# Designing a minibinder for a Burkholderia hydrolase

The target is an SGNH/GDSL hydrolase family protein from Burkholderia, possibly a single domain of it: MMRRPAVDVLVIGDSHVRVFEHAWFQFMLPNVRFAVEYVPGATAIGIINRHSITSAWSRFETALDEIARDLVIVNLGEVDTGYSLWRLVETRGDTMSEIFDRAVNNYCEYIGDLSKRGSVLVLSAPLPTLNDEMARKNRGNAIREQVDATQRQRTELTLQFNARVMAFCAGIGVAYFDSSPFALGANGVVKDSWRRKDLDHHYARWPYARNLAHRLGPLLEDIGRACHRSRQDGTARKPGHEETQ

The starting binder has 92 residues: MDKEKIEKLKKFLENKEKITIEDGIEILEIFAEDEDEKVSKLALEILKYAKDYPEFVKNLAILLAEGFVDIGLNKENLEEVRDVLEEFLKNR

The predicted pose of the binder on its target:
Amino acid sequence: MMRRPAVDVLVIGDSHVRVFEHAWFQFMLPNVRFAVEYVPGATAIGIINRHSITSAWSRFETALDEIARDLVIVNLGEVDTGYSLWRLVETRGDTMSEIFDRAVNNYCEYIGDLSKRGSVLVLSAPLPTLNDEMARKNRGNAIREQVDATQRQRTELTLQFNARVMAFCAGIGVAYFDSSPFALGANGVVKDSWRRKDLDHHYARWPYARNLAHRLGPLLEDIGRACHRSRQDGTARKPGHEETQ
Amino acid sequence: MDKEKIEKLKKFLENKEKITIEDGIEILEIFAEDEDEKVSKLALEILKYAKDYPEFVKNLAILLAEGFVDIGLNKENLEEVRDVLEEFLKNR
């Protein structure tokens, strides 16, 4: 019980995955090594576009090719449901239904591809934290000040997105963790304890990191034990098996 | 905590990876001066270990600074930090 095997985790996503840089992880999961590759502004709708403006696909492919790991954690969707889908409706005349389905389908296609390359855990997209007054006052993110959607509307869309992705993951046997029940207040939006004190659209990292470390701990320990046994047996893998995939 | 001290904590956190052991001590000294006895007593207790366990103390200072700036550390949060300290003492 005092010594736990090392677990290597690659985390990919938008800026919200920086939560894994929080000190809670080193105190609660000292045997887990996180490599965080994030692309600010990365979207679920754009992730399968190898030539996207954010270069998210190519950045994540480089990390997947270069970083050995026991697990990939992926989190996208907040940029879509909190901002970019609303902008597309407002500026291009697309229906929300059409572009929402496209974002879900593109992300699920990407998740399916990831799962063929090893173990994957998908995290729910974070719920919007800025209320309507704070969003109007947020001078540091002018793009989000242009979106005509209330916090409640953005929350409802995010919950629908998360439900669709969770159902897909269940259907293909990919692990999914939904942080929303811990963040969602009784009034249908993020509760104050998960909101940052500054005018910022990320979850407060203290509760988010602590909750993730607590809830993911058993899964990560199980992965660590399985990997430790494989290394001690000397039968971990054969090059031909991976090459024939 | 006054505005000057809050801004100092934020400045440390801008370059969290560059925080030194001495910076960690300075962060804890800021908390040791806090008017809330739960905060100040916890900070002083952590400082007792700075000589023997400087990296642990530094990292716990970072955790406190991040928490205060992020959410303003309430009673439950301070108990969560105390749990970390107690687990450390149990296993040292």

The site combines two stretches of the target. One includes H22, A23, W24 and F27; the other includes the loop residues R196 and K197 and the helical residues R205, W206 and R210. The binder meets them mainly with helices 4 and 5.

All structures and outcomes here are computed predictions, not measurements. Each step edits the current lead, the best design so far, and is compared with it.

## The binder's periphery and the edge near target H22

Step 1. What does D to K at position 52, in helix 3, do?

Result: The design ranks about the same, and the edit is not kept. Neither side chain has a lasting contact with the target, which probably explains why reversing the charge matters so little.

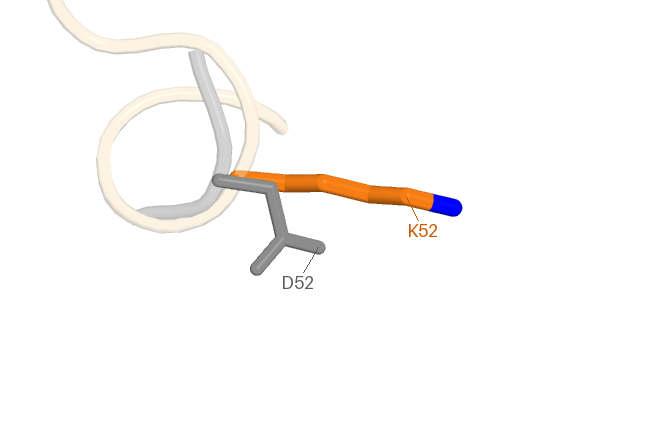
D to K at position 52, with no target residue near enough to draw; close-ups show old side chains in gray, new ones in orange and target residues in blue. Only one of the repeated predictions is pictured each time, with dashes for its possible hydrogen bonds; the text counts only contacts that most of the models share.

Step 2. What about K to V at position 16, in a loop?

Result: Predicted affinity decreases, so K16 stays. The lysine grazes target E21 and H22, whereas the shorter valine makes no steady contact. Binder L73 also loses its packing on target W206. These small changes offer no firm explanation.

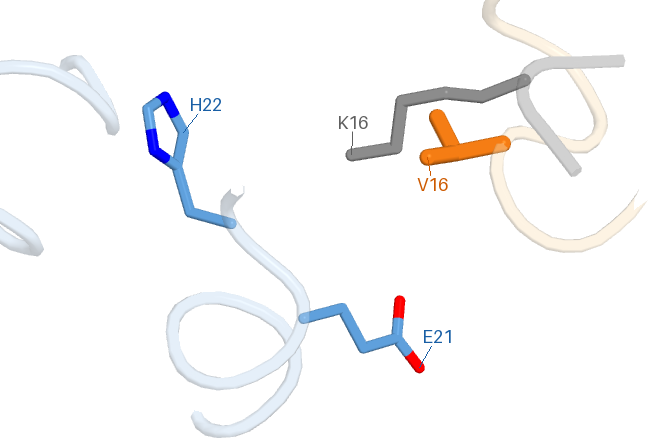
K to V at position 16, beside target E21 and H22.

Step 3. What happens with E to P at loop position 17, plus E to Q at position 66 in helix 4?

Result: This is a better predicted binder and becomes the current lead. Position 17 has no steady target contact before or after. Q66 keeps the packing on target H22 and adds a hydrogen bond to the backbone of target A23. An amide can donate a bond that a charged carboxylate cannot, and proline may stiffen the loop, but neither edit can be credited alone.

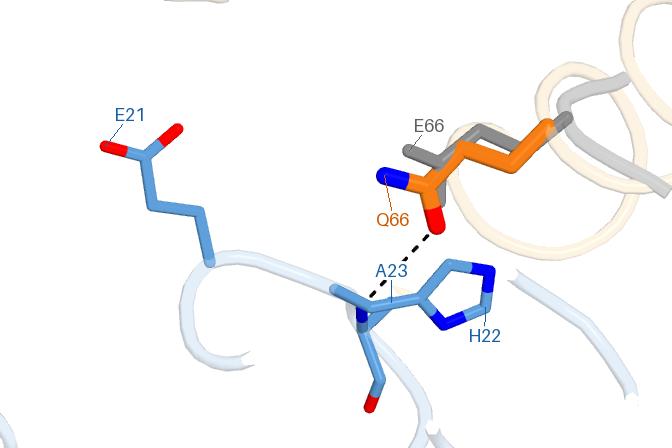
E to Q at position 66, with target E21, H22 and A23.

## Around target W206

Step 4. How does E to W at position 80, in helix 5, fare?

Result: It ranks far worse and is dropped. Binder E80 hydrogen-bonds to target W206 and forms a salt bridge with target R210. Tryptophan packs against both, and against target W24, but makes neither polar link. Despite some new contacts elsewhere, the bond from binder Q66 to target A23 and the bridge from binder D70 to target R196 also disappear. Bulk seems a poor substitute for paired charges.

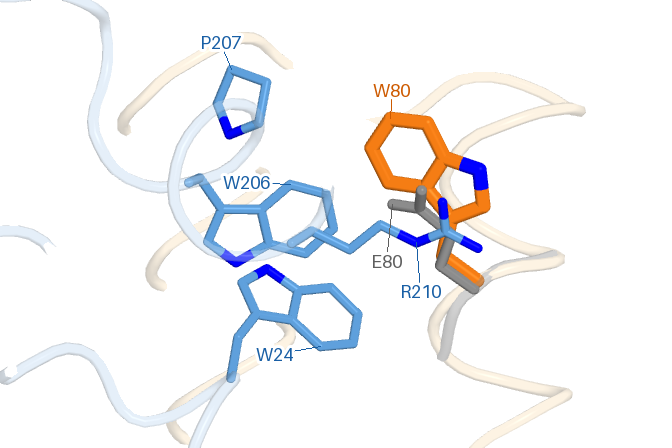
E to W at position 80, with the old binder laid onto the new pose, among target W24, W206, P207 and R210.

Step 5. And V to D at position 69, in helix 4?

Result: Predicted affinity falls sharply, and V69 remains. The valine has no steady target contact, while aspartate forms a salt bridge with target R196. Binder E76 gains another with target R210, and binder I71 shifts from target W206 to P207. Losing that aromatic packing, or placing an acid next to binder D70, may outweigh the new bridges.

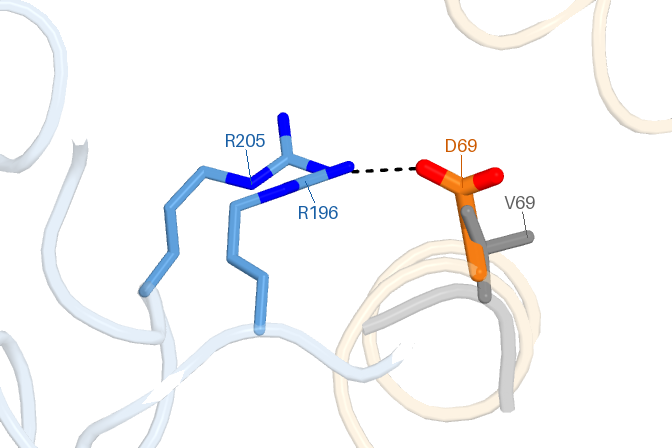
V to D at position 69, near target R196 and R205.

Step 6. What does N to Q at position 77, in helix 5, do?

Result: The design ranks better and is the new current lead. Both amides pack on target W206, so the contacts do not explain the gain. Glutamine's extra methylene may fit the ring better, and glutamine generally suits helices more than asparagine does.

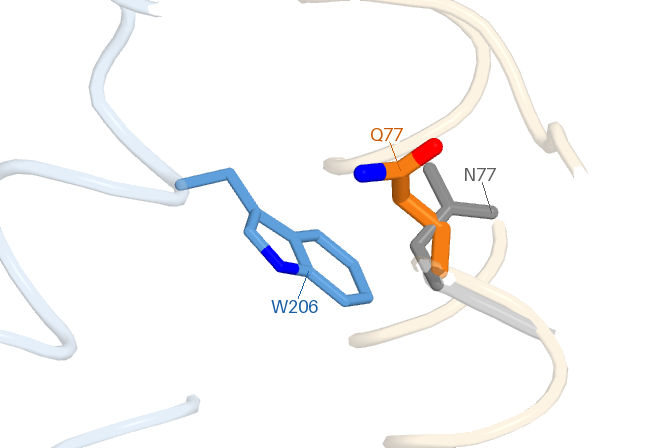
N to Q at position 77, against target W206.

## Helix 4 and the nearby binder loop

Step 7. What follows from K to S at position 16 with Q to N at position 66?

Result: By the model, the variant is much less likely to bind, and it is discarded. It cannot be placed reliably on the target. In the current lead, K16 brushes target E21 and Q66 bonds to the backbone of target A23. Asparagine may be too short for that bond, though serine could share the blame.

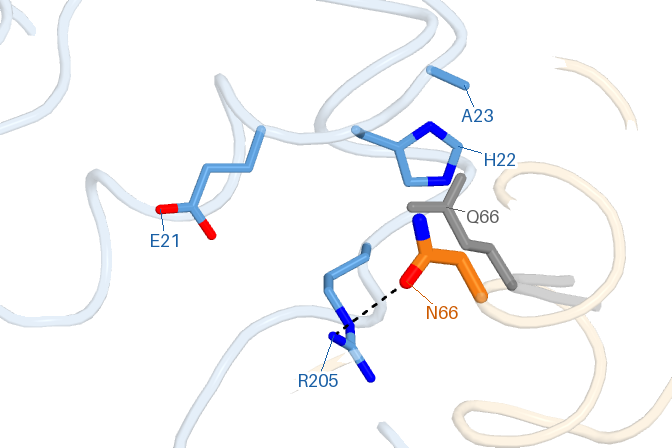
Q to N at position 66, with target E21, H22, A23 and R205.

Step 8. What about K to R at position 16 with D to A at position 70?

Result: The pair ranks far worse and is set aside, with no dependable binding pose. Binder D70 normally forms a salt bridge with target R196 and hydrogen-bonds to the backbone of target K197, R205 and W206. Alanine lacks the carboxylate behind much of this network, making it a likelier cause than the conservative change at 16.

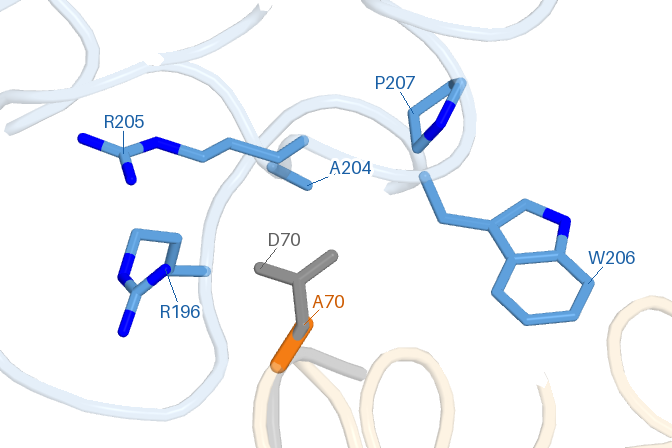
D to A at position 70, with the variant laid onto the earlier design's pose, among target R196, A204, R205, W206 and P207.

Step 9. How do Q to E at position 66 and D to E at position 70 fare together?

Result: Predicted affinity decreases; neither is kept. E70 preserves the aspartate's salt bridge and hydrogen bonds, but E66 only skims target H22 and A23 and loses the backbone bond. Binder F68 also loses its backbone bond to target K197. Either edit could be responsible.

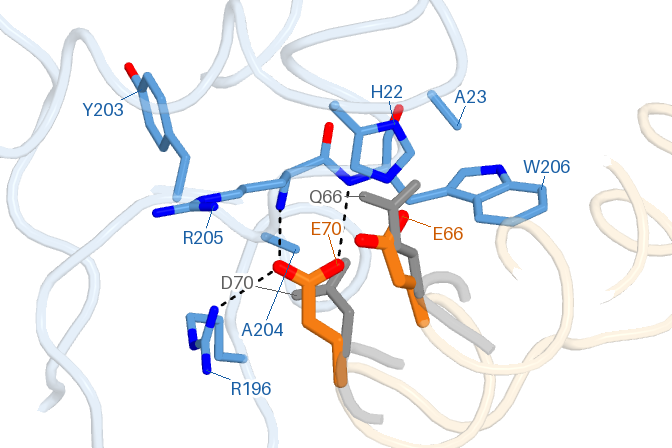
D to E at position 70 and Q to E at position 66, with target H22, A23, R196, Y203, A204, R205 and W206.

Step 10. And L to V at position 60 with Q to E at position 66?

Result: This is a poorer predicted binder, so the current lead stands. V60 still packs on target F27, as leucine does. E66 rests on target H22 but again lacks the bond to A23. The repetition suggests that the amide matters, although the smaller valine may also cost something.

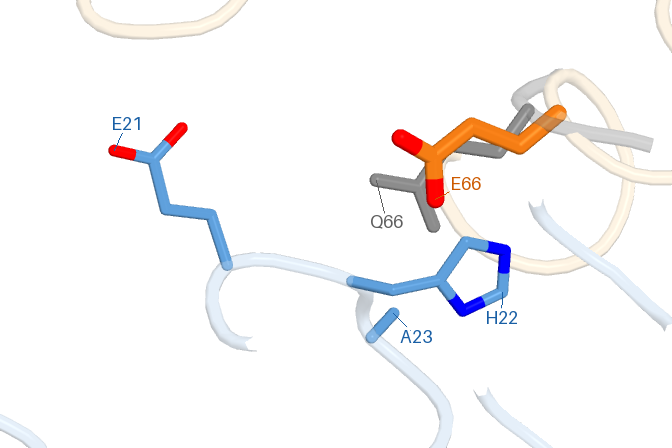
Q to E at position 66, beside target E21, H22 and A23.

Step 11. What does I to G at position 71, in helix 4, do?

Result: Predicted affinity drops steeply, and I71 is retained. Isoleucine packs on target W206; glycine makes only a glancing contact with target K197. Binder D70 trades its bridge with target R196 for one with R205, and binder L63 leaves target F27. Removing this hydrophobic support appears to shift the wider interface.

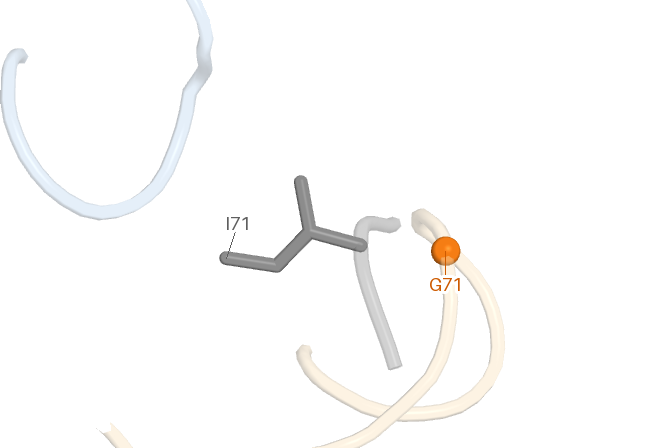
I to G at position 71, with the old binder laid onto the new pose and no target residue near enough to draw.

## The face along target W24 and F27

Step 12. What happens with K to E at position 75 and E to D at position 80, both in helix 5?

Result: The design ranks far worse and is dropped. Position 75 stays clear of the target, and D80 keeps the glutamate's links to target W24, W206 and R210. The contacts leave the loss unexplained; a shorter reach at 80 or the charge reversal at 75 might contribute.

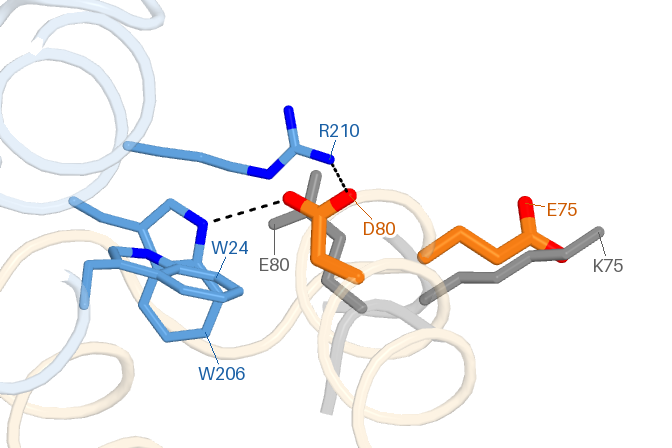
E to D at position 80 and K to E at position 75, with target W24, W206 and R210.

Step 13. What about L to W at position 63, in helix 4, with Q to M at position 77?

Result: Binding becomes much less likely in the model, and neither edit is kept. No trustworthy pose emerges. Binder L63 sits among target A23, W24, F27 and W206, where tryptophan may be too large. Replacing the amide that lies on target W206 with methionine could also matter.

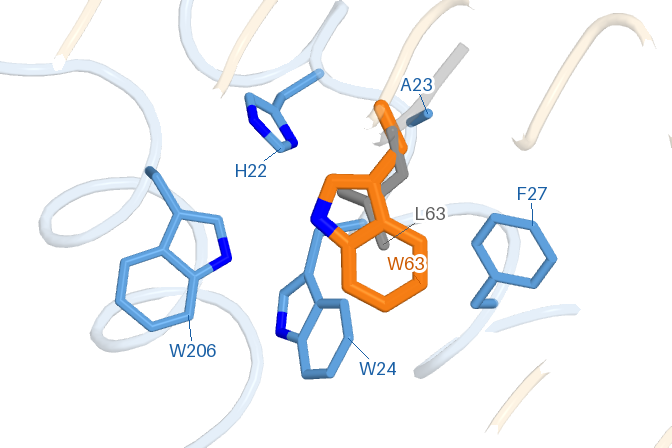
L to W at position 63, among target H22, A23, W24, F27 and W206.

Step 14. How does V to L at position 84, in helix 5, fare?

Result: Predicted affinity is essentially unchanged, and V84 stays. Both side chains pack on target W24 and F27. Binder I62 gains contact with target A23 as binder V81 loses target W206. This spot seems to accept either aliphatic residue.

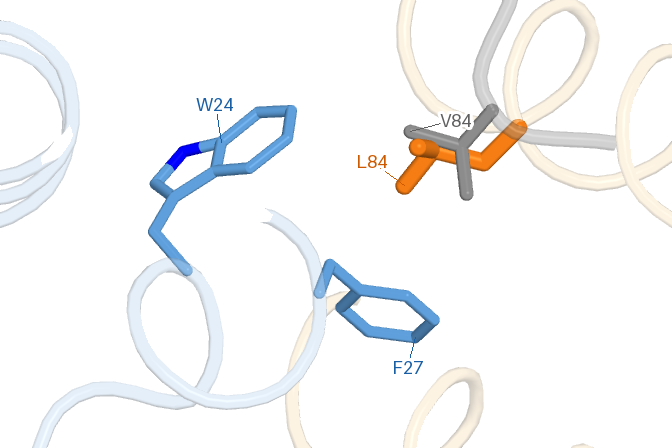
V to L at position 84, against target W24 and F27.

## The edges near target K197 and E21

Step 15. What follows from Q to E at position 66 with V to D at position 69?

Result: The variant is a far poorer predicted binder and is discarded. Its placement is too uncertain to read contacts. The edits remove the amide bonded to target A23 and the valine that now grazes target K197. They also cluster acids near binder D70, which may be unfavorable.

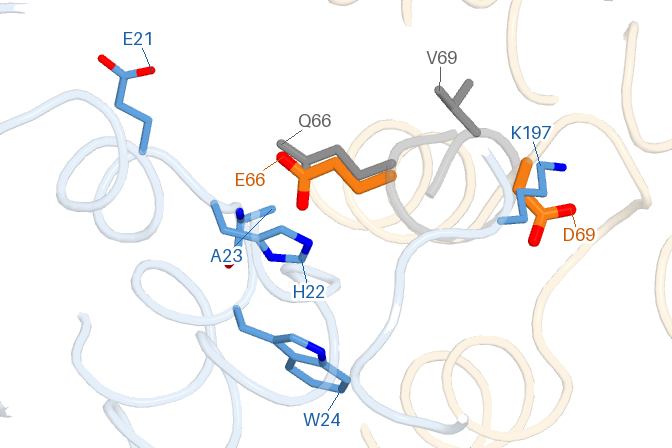
Q to E at position 66 and V to D at position 69, with the variant laid onto the earlier design's pose, near target E21, H22, A23, W24 and K197.

Step 16. What about K to V at position 16 with K to N at position 38, in helix 3?

Result: Predicted affinity increases, and both edits enter the current lead. V16 only brushes target E21, as lysine does, and binder position 38 remains out of contact. Elsewhere, binder E14 gains a backbone hydrogen bond with target R18, binder P17 packs on target E21, and binder N59 on target Q26. Binder E80 stops packing on target R210 but keeps the salt bridge. Since V16 ranks worse in step 2, the gain may depend on N38 or on the edits adopted in between.

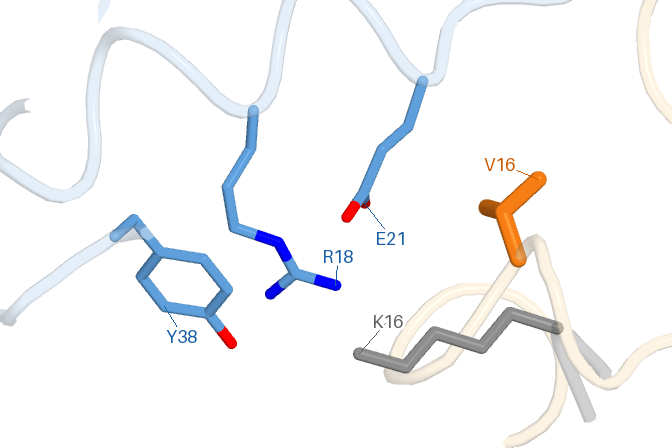
K to V at position 16, with target R18, E21 and Y38.

## What this target wants

The best design comes from step 16 and carries V16, P17, N38, Q66 and Q77. It ranks far better than the start, with a confidently predicted interface: MDKEKIEKLKKFLENVPKITIEDGIEILEIFAEDEDENVSKLALEILKYAKDYPEFVKNLAILLAQGFVDIGLNKEQLEEVRDVLEEFLKNR

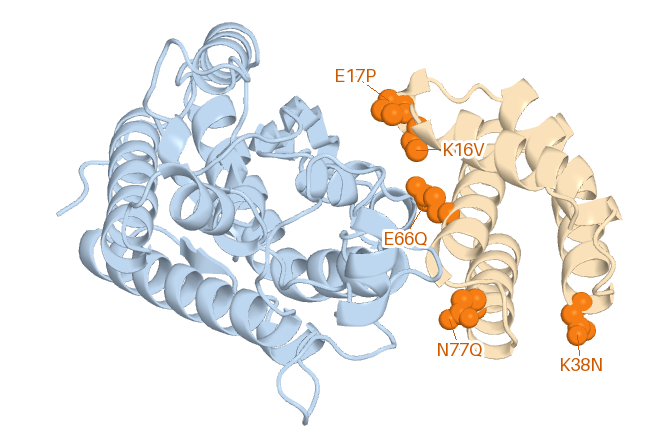
The final complex, with the target in pale blue, the binder in pale orange and side chains that differ from the start as orange spheres.

The predictions favor a hydrophobic face over target A23, W24, F27 and W206, supplied by binder F56, L60, L63, I71 and V84. Position 71 needs a side chain to pack with, and position 84 takes valine or leucine.

Around that face, they favor aspartate at binder position 70 for target R196 and the nearby backbone, and glutamate at 80 for target W206 and R210. Glutamine beats asparagine at 77. Glutamine also appears preferable at 66, where it bonds to the backbone of target A23, though it is never tested alone.

The predictions argue against tryptophan at binder position 80, glycine at 71 and aspartate at 69, even though the last gains a salt bridge. On evidence from paired edits only, they also discourage a bulky ring at 63, loss of the acid at 70 and a shorter acid at 80.